This site on the bacterial enzyme 2-amino-4-hydroxy-6-hydroxymethyldihydropteridine pyrophosphokinase is built mostly from loops. It sets nonpolar side chains among charged groups and exposed backbone, so a binder has to cover greasy surface without leaving polar groups stranded. The binder here was a 64-residue miniprotein. All structures and binding changes came from computed predictions of the interface, and none was measured.

Target sequence: MLKAYVALGANLGEPALQIEAALNRLAQLPETRLPARSRLYRSAPLGPAGQPDYCNAVAALETGLEPHALLDHLQAIERDAGRVRGERWGARYLDLDLLLHGDCRIDDERLKLPHPELANRVFVLQPLAEIAPALELPGHGPISARLAALPHWEIAPWA

Starting binder sequence: RNAYEEEKARGRAQWLELFERDPEEALRQARESVARTPEGTLQYEFFRMMAAELARRLRALRAQ

This is the structural model for those sequences.
Amino acid sequence: MLKAYVALGANLGEPALQIEAALNRLAQLPETRLPARSRLYRSAPLGPAGQPDYCNAVAALETGLEPHALLDHLQAIERDAGRVRGERWGARYLDLDLLLHGDCRIDDERLKLPHPELANRVFVLQPLAEIAPALELPGHGPISARLAALPHWEIAPWA
Amino acid sequence: RNAYEEEKARGRAQWLELFERDPEEALRQARESVARTPEGTLQYEFFRMMAAELARRLRALRAQ
């Protein structure tokens, strides 16, 4: 089994409930365990009022699934959560991003690993640093140093 | 580098959609978002830019 990290984000419906349901689905994937998950974090959406806050989390997986097979499962979870149900204006109940899968480097039309925005997003790095504080970000050094160097993004524990 | 570009593009589209339905409400909300958001954050800078853009669009609309 190899270590993988998945970022979870939701900003529609009941975002915290969507993230918790997704975490349960991840723990049930074939050849997969979920040894760690972050707290839920909240930040204000960039859109107008009337949208829930963003809810973000990161999960650590131990998986025997190959990267594209894991991606297929992640996409199925997203579709089940309502993305495929025609939510208006491309709104999404749930986003799941594969961040890292062992030491794999992939750059094809479906999947890029390491995730190209991994080192650029506070709402990913904050929860990731919680559960993997010693992580070396490929091409960017220690996660704590990278997080400290990024422009501030307002974010706090969900509750 | 242009951090959060996808998130900003999504937000911008949503603000412009509200502006089409209710221009004055869109500007009011954007200014409120500036007021409630901590300075020095990327969210704050985004809301300041949106409020300025919506104000320009509203002035242009009123001049027609």
């Amino acid at each position: 089994m190899l270590k993988a990290y998945v970022a979870l984000g939701a900003n529609l419906g009941e975002p915290a409930l969507q993230i918790e349901a997704a975490l349960n689905r991840l723990a049930q994937l074939p050849e997969t365990r979920l040894p760690a998950r972050s707290r839920l974090y909240r930040s204000a959406p960039l859109g107008p009022a009337g949208q829930p806050d963003y809810c973000n989390a990161v999960a650590a997986l131990e998986t025997g699934l190959e990267p594209h097979a894991l991606l297929d499962h992640l996409q199925a979870i997203e579709r089940d959560a309502g993305r495929v149900r025609g939510e208006r204006w491309g709104a999404r109940y749930l986003d799941l991003d594969l961040l890292l899968h062992g030491d794999c480097r992939i750059d094809d039309e479906r999947l890029k690993l390491p995730h190209p925005e991994l080192a650029n997003r506070v709402f990913v790095l904050q929860p990731l640093a919680e559960i993997a504080p010693a992580l070396e970000l490929p091409g960017h050094g220690p996660i704590s140093a990278r997080l400290a160097a990024l422009p501030h993004w307002e974010i706090a524990p969900w509750a | 580098r242009n951090a959060y570009e996808e998130e900003k593009a999504r937000g911008r589209a949503q603000w412009l959609e509200l502006f089409e339905r209710d221009p004055e409400e869109a500007l009011r909300q954007a200014r409120e978002s500036v007021a409630r958001t901590p300075e020095g954050t990327l969210q704050y800078e985004f809301f300041r830019m949106m409020a300025a853009e919506l104000a320009r669009r509203l002035r242009a609309l009123r001049a027609q």

## Trial 1

Changing Q to F at position 14 and Q to I at position 43 caused a large predicted loss. In helix 1, binder Q14 had hydrogen-bonded to target Q51. In helix 3, binder Q43 had lain against target L46, W153 and E154, bonding to the E154 backbone. Neither replacement side chain can make such bonds, but no reliable complex emerged to show which edit mattered.

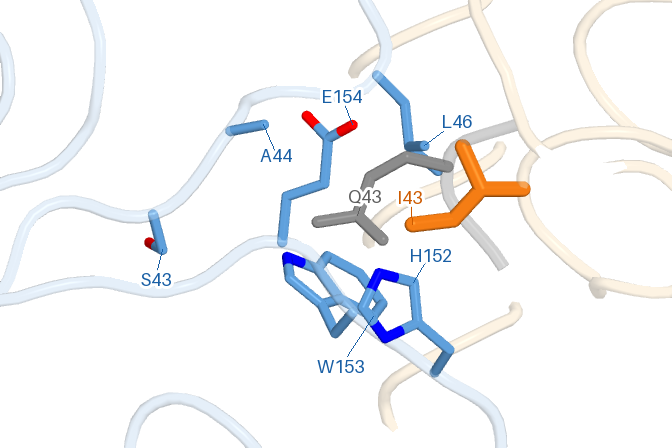
Q to I at position 43 near target L46, W153 and E154, with the old side chain gray, the new one orange and target residues blue. The close-ups each come from a single predicted structure, whose polar contacts are dashed; a bond that most other predictions lack is treated as absent in the text.

## Trial 2

With F to Y at position 47, the modelled interaction got weaker. The helix 3 ring stayed on target L46 and gained a hydrogen bond to the target P45 backbone. However, binder Y4 lost its contacts with target R121, V122 and F123, which may have outweighed the new bond.

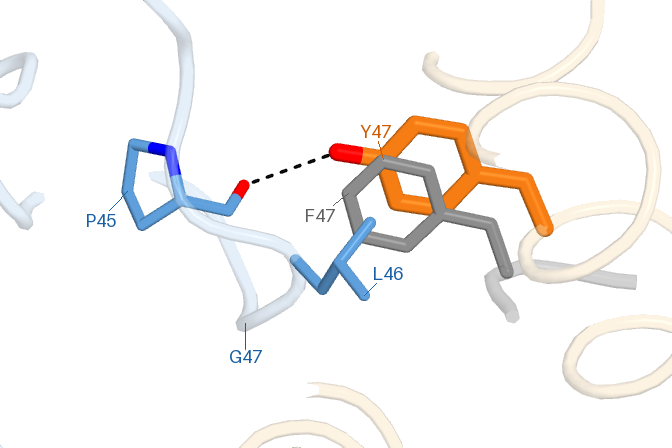
F to Y at position 47 beside target P45, L46 and G47.

## Trial 3

Together, E to D at position 7, Q to K at position 43 and F to M at position 46 gave a large predicted loss. Binder E7 had formed a salt bridge with target R121 and touched F123, while binder F46 had rested on target L46. The edits shortened that acid, removed that ring and made position 43 positive. The resulting placement was too uncertain to separate their effects.

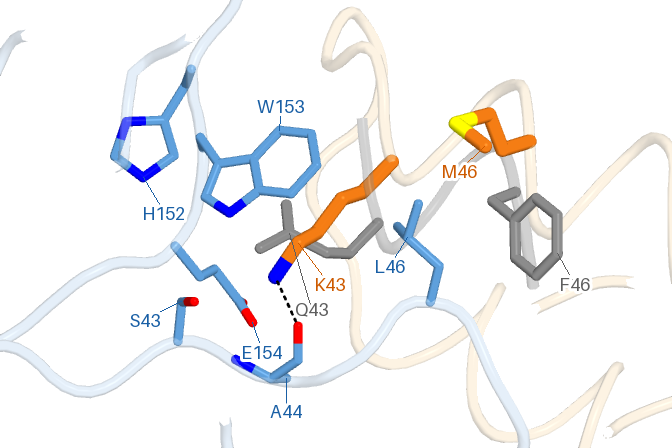
Q to K at position 43 and F to M at position 46 near target L46, W153 and E154.

## Trial 4

The modelled interaction became much weaker after G to A at position 40 and Q to M at position 43, and no dependable binding mode was found. Binder G40, in a loop, had only grazed target H152. Methionine keeps roughly glutamine's reach but lacks its amide, suggesting that position 43 needed hydrogen bonding, although alanine could also have strained the loop.

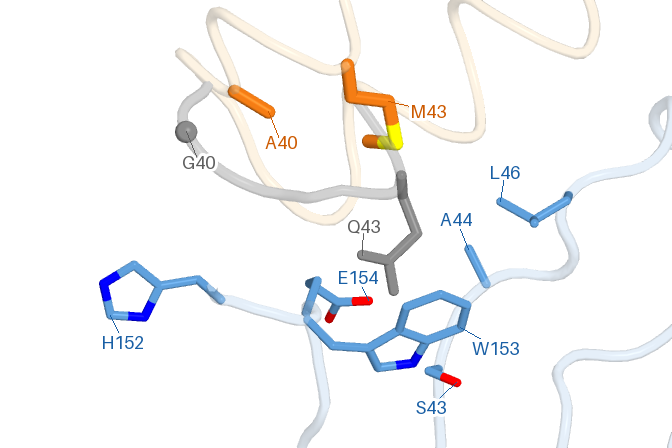
Q to M at position 43 and G to A at position 40, overlaid on the earlier pose near target L46, H152, W153 and E154.

## Trial 5

A predicted loss followed Q to N at position 14 and L to Q at position 18. Binder N14 kept the bond to target Q51 but no longer reached G47, and polar Q18 scarcely met target P48, which leucine had covered. Binder E6 and E7 also lost their salt bridges to target R121. Poorer coverage of the proline loop may have shifted helix 1.

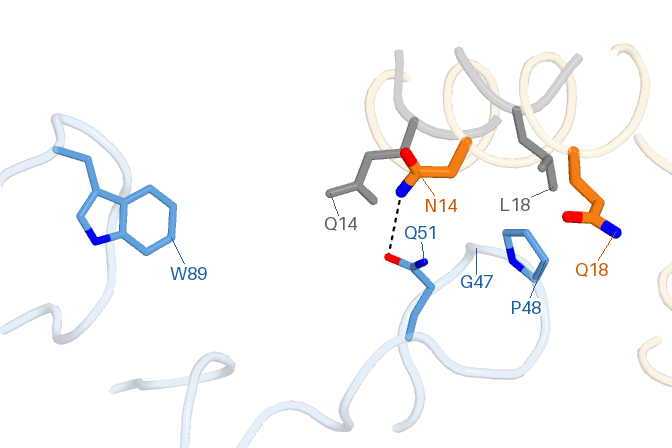
Q to N at position 14 and L to Q at position 18 near target G47, P48 and Q51.

## Trial 6

On its own, F to H at position 46 weakened the modelled interaction. Histidine still touched target L46 and added a hydrogen bond to its backbone. As in trial 2, though, binder Y4 came away from target R121, V122 and F123, so a local bond may have come at a distant cost.

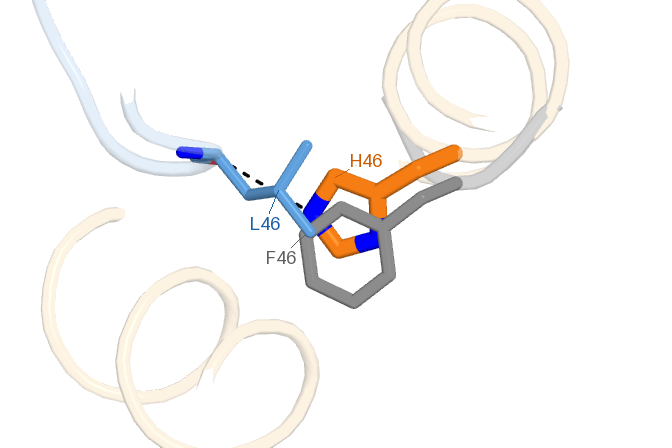
F to H at position 46 beside target L46.

## Trial 7

Combining Y to F at position 4, A to T at position 13 and L to V at position 18 produced a predicted loss. In the binder's opening loop, Y4 had touched target R121, F123 and W153 and bonded to the V122 backbone. F4 retained only W153, and both salt bridges to R121 disappeared. Binder V18 still met target P48 and position 13 made no lasting contact, leaving the missing hydroxyl as the likeliest, though unproven, cause.

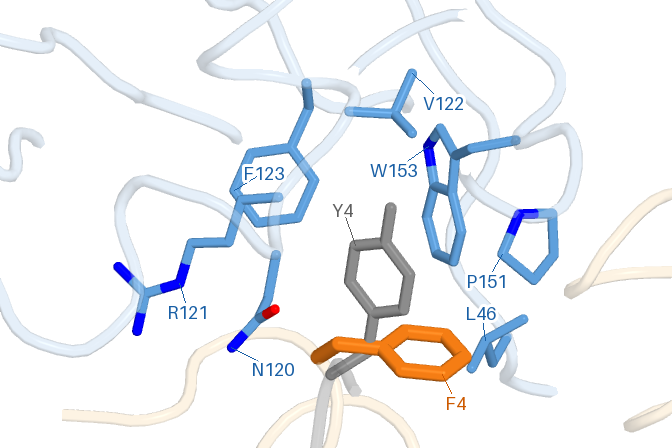
Y to F at position 4 among target R121, V122, F123 and W153.

## Trial 8

The edits W to L at position 15, E to Q at position 17 and P to L at position 38 brought a large predicted loss, with no credible complex. Binder W15 had lain over target G47 and P48 and bonded to the L46 backbone, a dual role leucine cannot fill. Binder P38 had touched target E154 and binder E17 had just brushed target W89, so the cause remained uncertain.

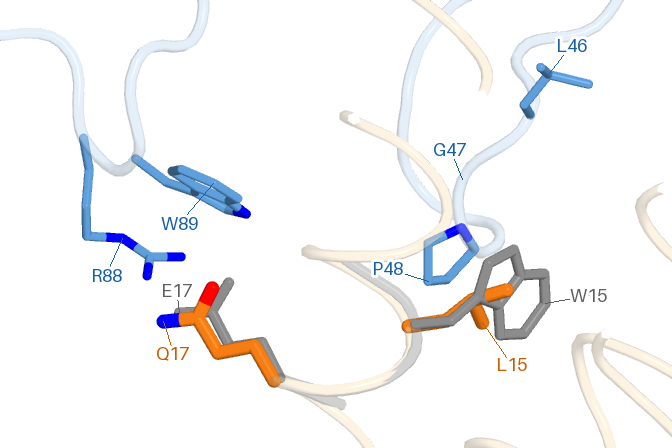
W to L at position 15 and E to Q at position 17, overlaid on the earlier pose near target L46, G47, P48 and W89.

## Trial 9

With A to I at position 3 and L to F at position 42, the modelled interaction got stronger. Binder A3 had hardly reached target N120, whereas I3 settled against N120 and P151. At the start of helix 3, binder F42 gave up leucine's contact with target P151 but kept W153 and the backbone bond to H152. The larger nonpolar side chains probably filled this surface better. Both edits entered the working design.

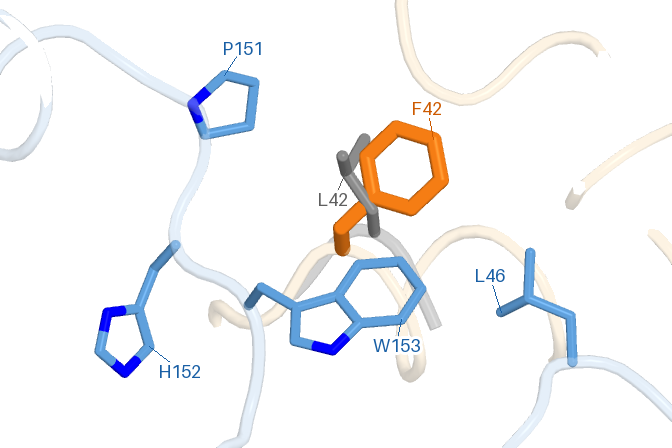
L to F at position 42 near target P151, H152 and W153.

## Trial 10

A large predicted loss came from R to V at position 10, W to Q at position 15 and R to F at position 36. The two binder arginines had only skimmed target Y54 and A49, respectively. Losing the broad W15 ring over target G47 and P48 seemed the likelier cause, but the variant could not be placed reliably enough to tell.

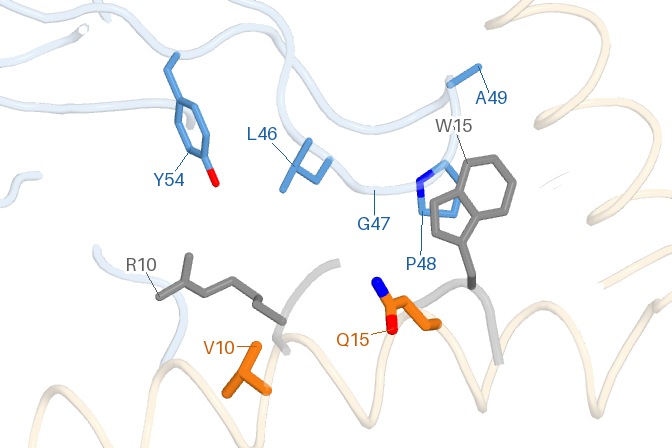
W to Q at position 15 and R to V at position 10, overlaid on the earlier pose near target L46, G47, P48 and Y54.

## Trial 11

Repeated on the updated working design, F to H at position 46 made the modelled interaction much weaker. Histidine again bonded to the target L46 backbone. This time binder I3 left target N120 and P151 for F123, and binder E6 lost its salt bridge to target R121. The new bond again coincided with disruption near the binder's N-terminus.

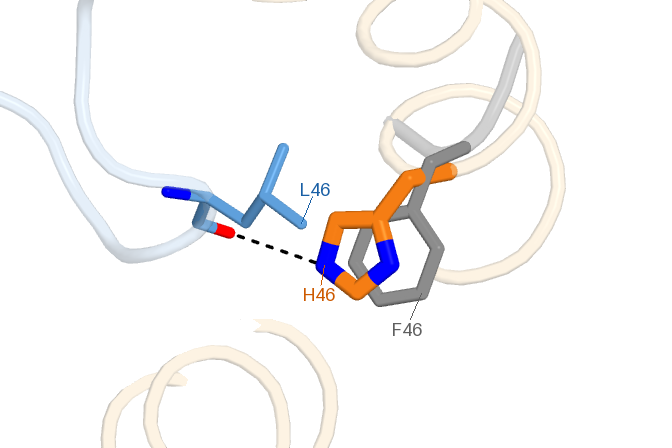
F to H at position 46 against target L46.

## Trial 12

The edit P to G at position 23 gave a predicted gain and was carried forward. Neither residue at this helix 2 position made a lasting target contact, and binder Q29 lost its bond to the target A49 backbone. The contacts did not explain the gain.

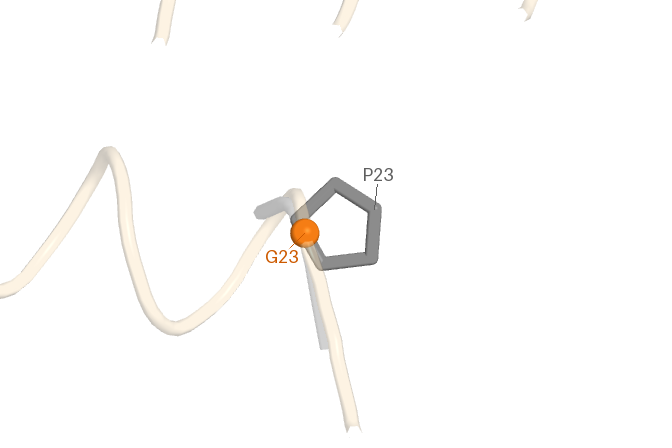
P to G at position 23, with no target residue near enough to draw.

## Trial 13

Making N to E at position 2, F to H at position 46 and F to Y at position 47 strengthened the modelled interaction, and all three joined the working design. Binder E2, like N2, stayed clear of the target. Binder Y47 bonded to the target P45 backbone, while H46 touched target L46 without its earlier backbone bond. Binder K8 and F42 also closed onto L46, and I3 and Y4 held their contacts. Both ring edits had given predicted losses alone, so their effect apparently depended on the surrounding sequence.

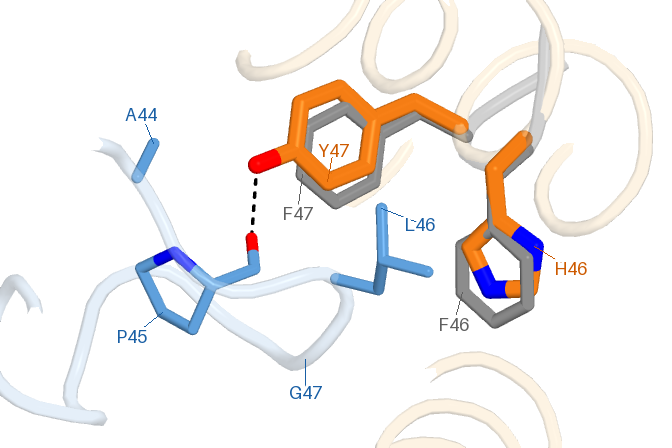
F to Y at position 47 and F to H at position 46 near target P45, L46 and G47.

## Trial 14

Reversing a charge with E to R at position 6 led to a predicted loss. Binder E6 had paired with target R121. R6 found a salt bridge with target D97 but sat near the like charge of R121, and binder P38 and T41 left target E154. Repulsion and the accompanying shift plausibly outweighed the new pairing.

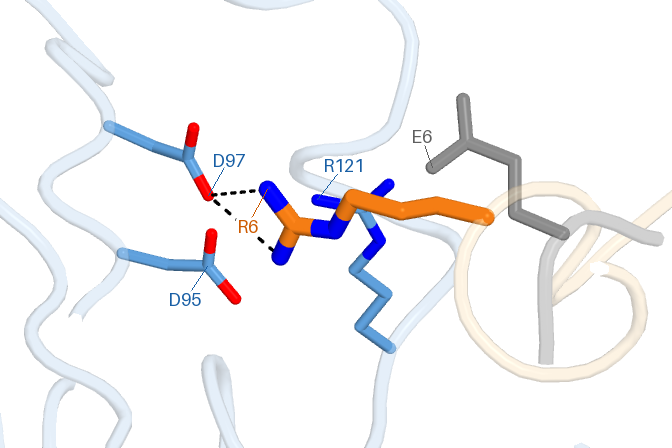
E to R at position 6 near target D95, D97 and R121.

## Trial 15

The modelled interaction got far weaker with Y to G at position 4. Glycine only grazed target N120 and W153, giving up the ring's packing and the bond to the V122 backbone. Neighbouring binder residues found new contacts that evidently did not compensate. This single edit supported the reading of trial 7.

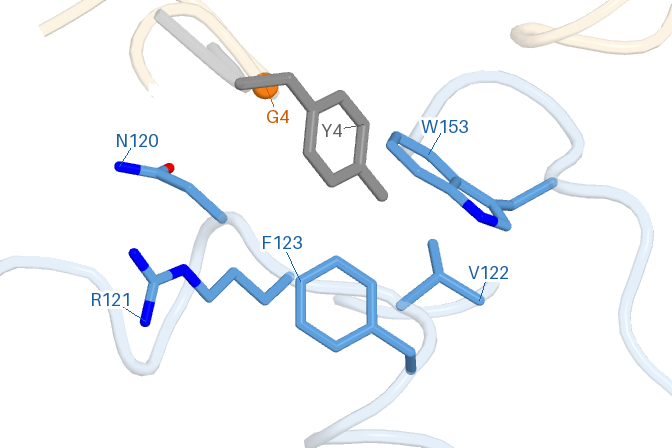
Y to G at position 4 near target R121, V122, F123 and W153.

## Trial 16

After E to G at position 6 and Q to H at position 14, the modelled interaction was essentially unchanged, and neither edit was kept. Binder G6 lost the salt bridge to target R121, while H14 still lay against target P48 and Q51 without the hydrogen bond. Both polar links seemed dispensable here, unless the edits offset each other.

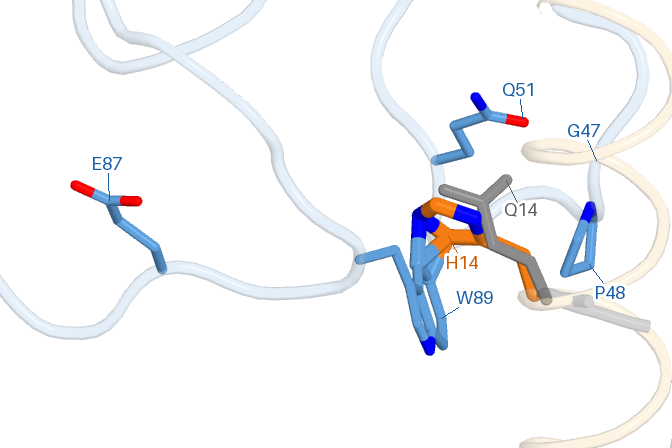
Q to H at position 14 beside target P48 and Q51.

## What the predictions favor

The best design came from trial 13, with a confidently modelled interface and a large predicted gain over the start.

Final binder sequence: REIYEEEKARGRAQWLELFERDGEEALRQARESVARTPEGTFQYEHYRMMAAELARRLRALRAQ

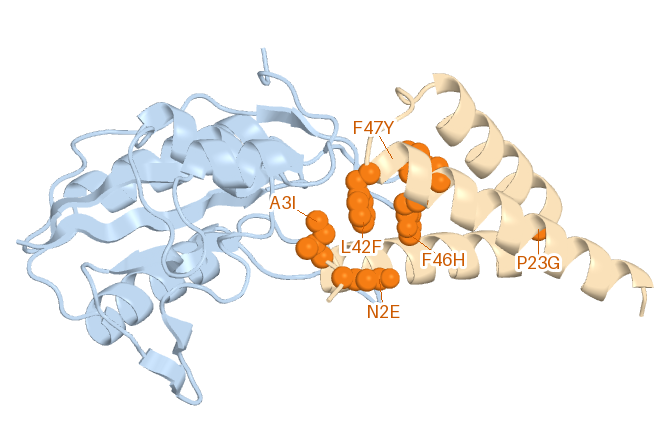
The whole final complex, with the target pale blue, the binder pale orange and side chains that differ from the start as orange spheres.

The predictions most clearly favor tyrosine at binder position 4, packing among target R121, F123 and W153 and bonding to the V122 backbone. They also favor keeping binder W15 and L18 over target P48, and Q43 bonding to the backbone of target A44 and E154, although these three were only changed alongside other edits.

Larger nonpolar side chains at binder positions 3 and 42 suited target P151 and W153 as a pair. Around target L46, the polar rings of binder H46 and Y47 were favored only in combination, with E2 also present. Near target R121, the predictions favor acids at binder positions 6 and 7, though the one at 6 appeared expendable.

They argue against a positive charge at binder position 6, against stripping the ring or hydroxyl from position 4, and against gaining a local hydrogen bond while the binder's N-terminal contacts slip away.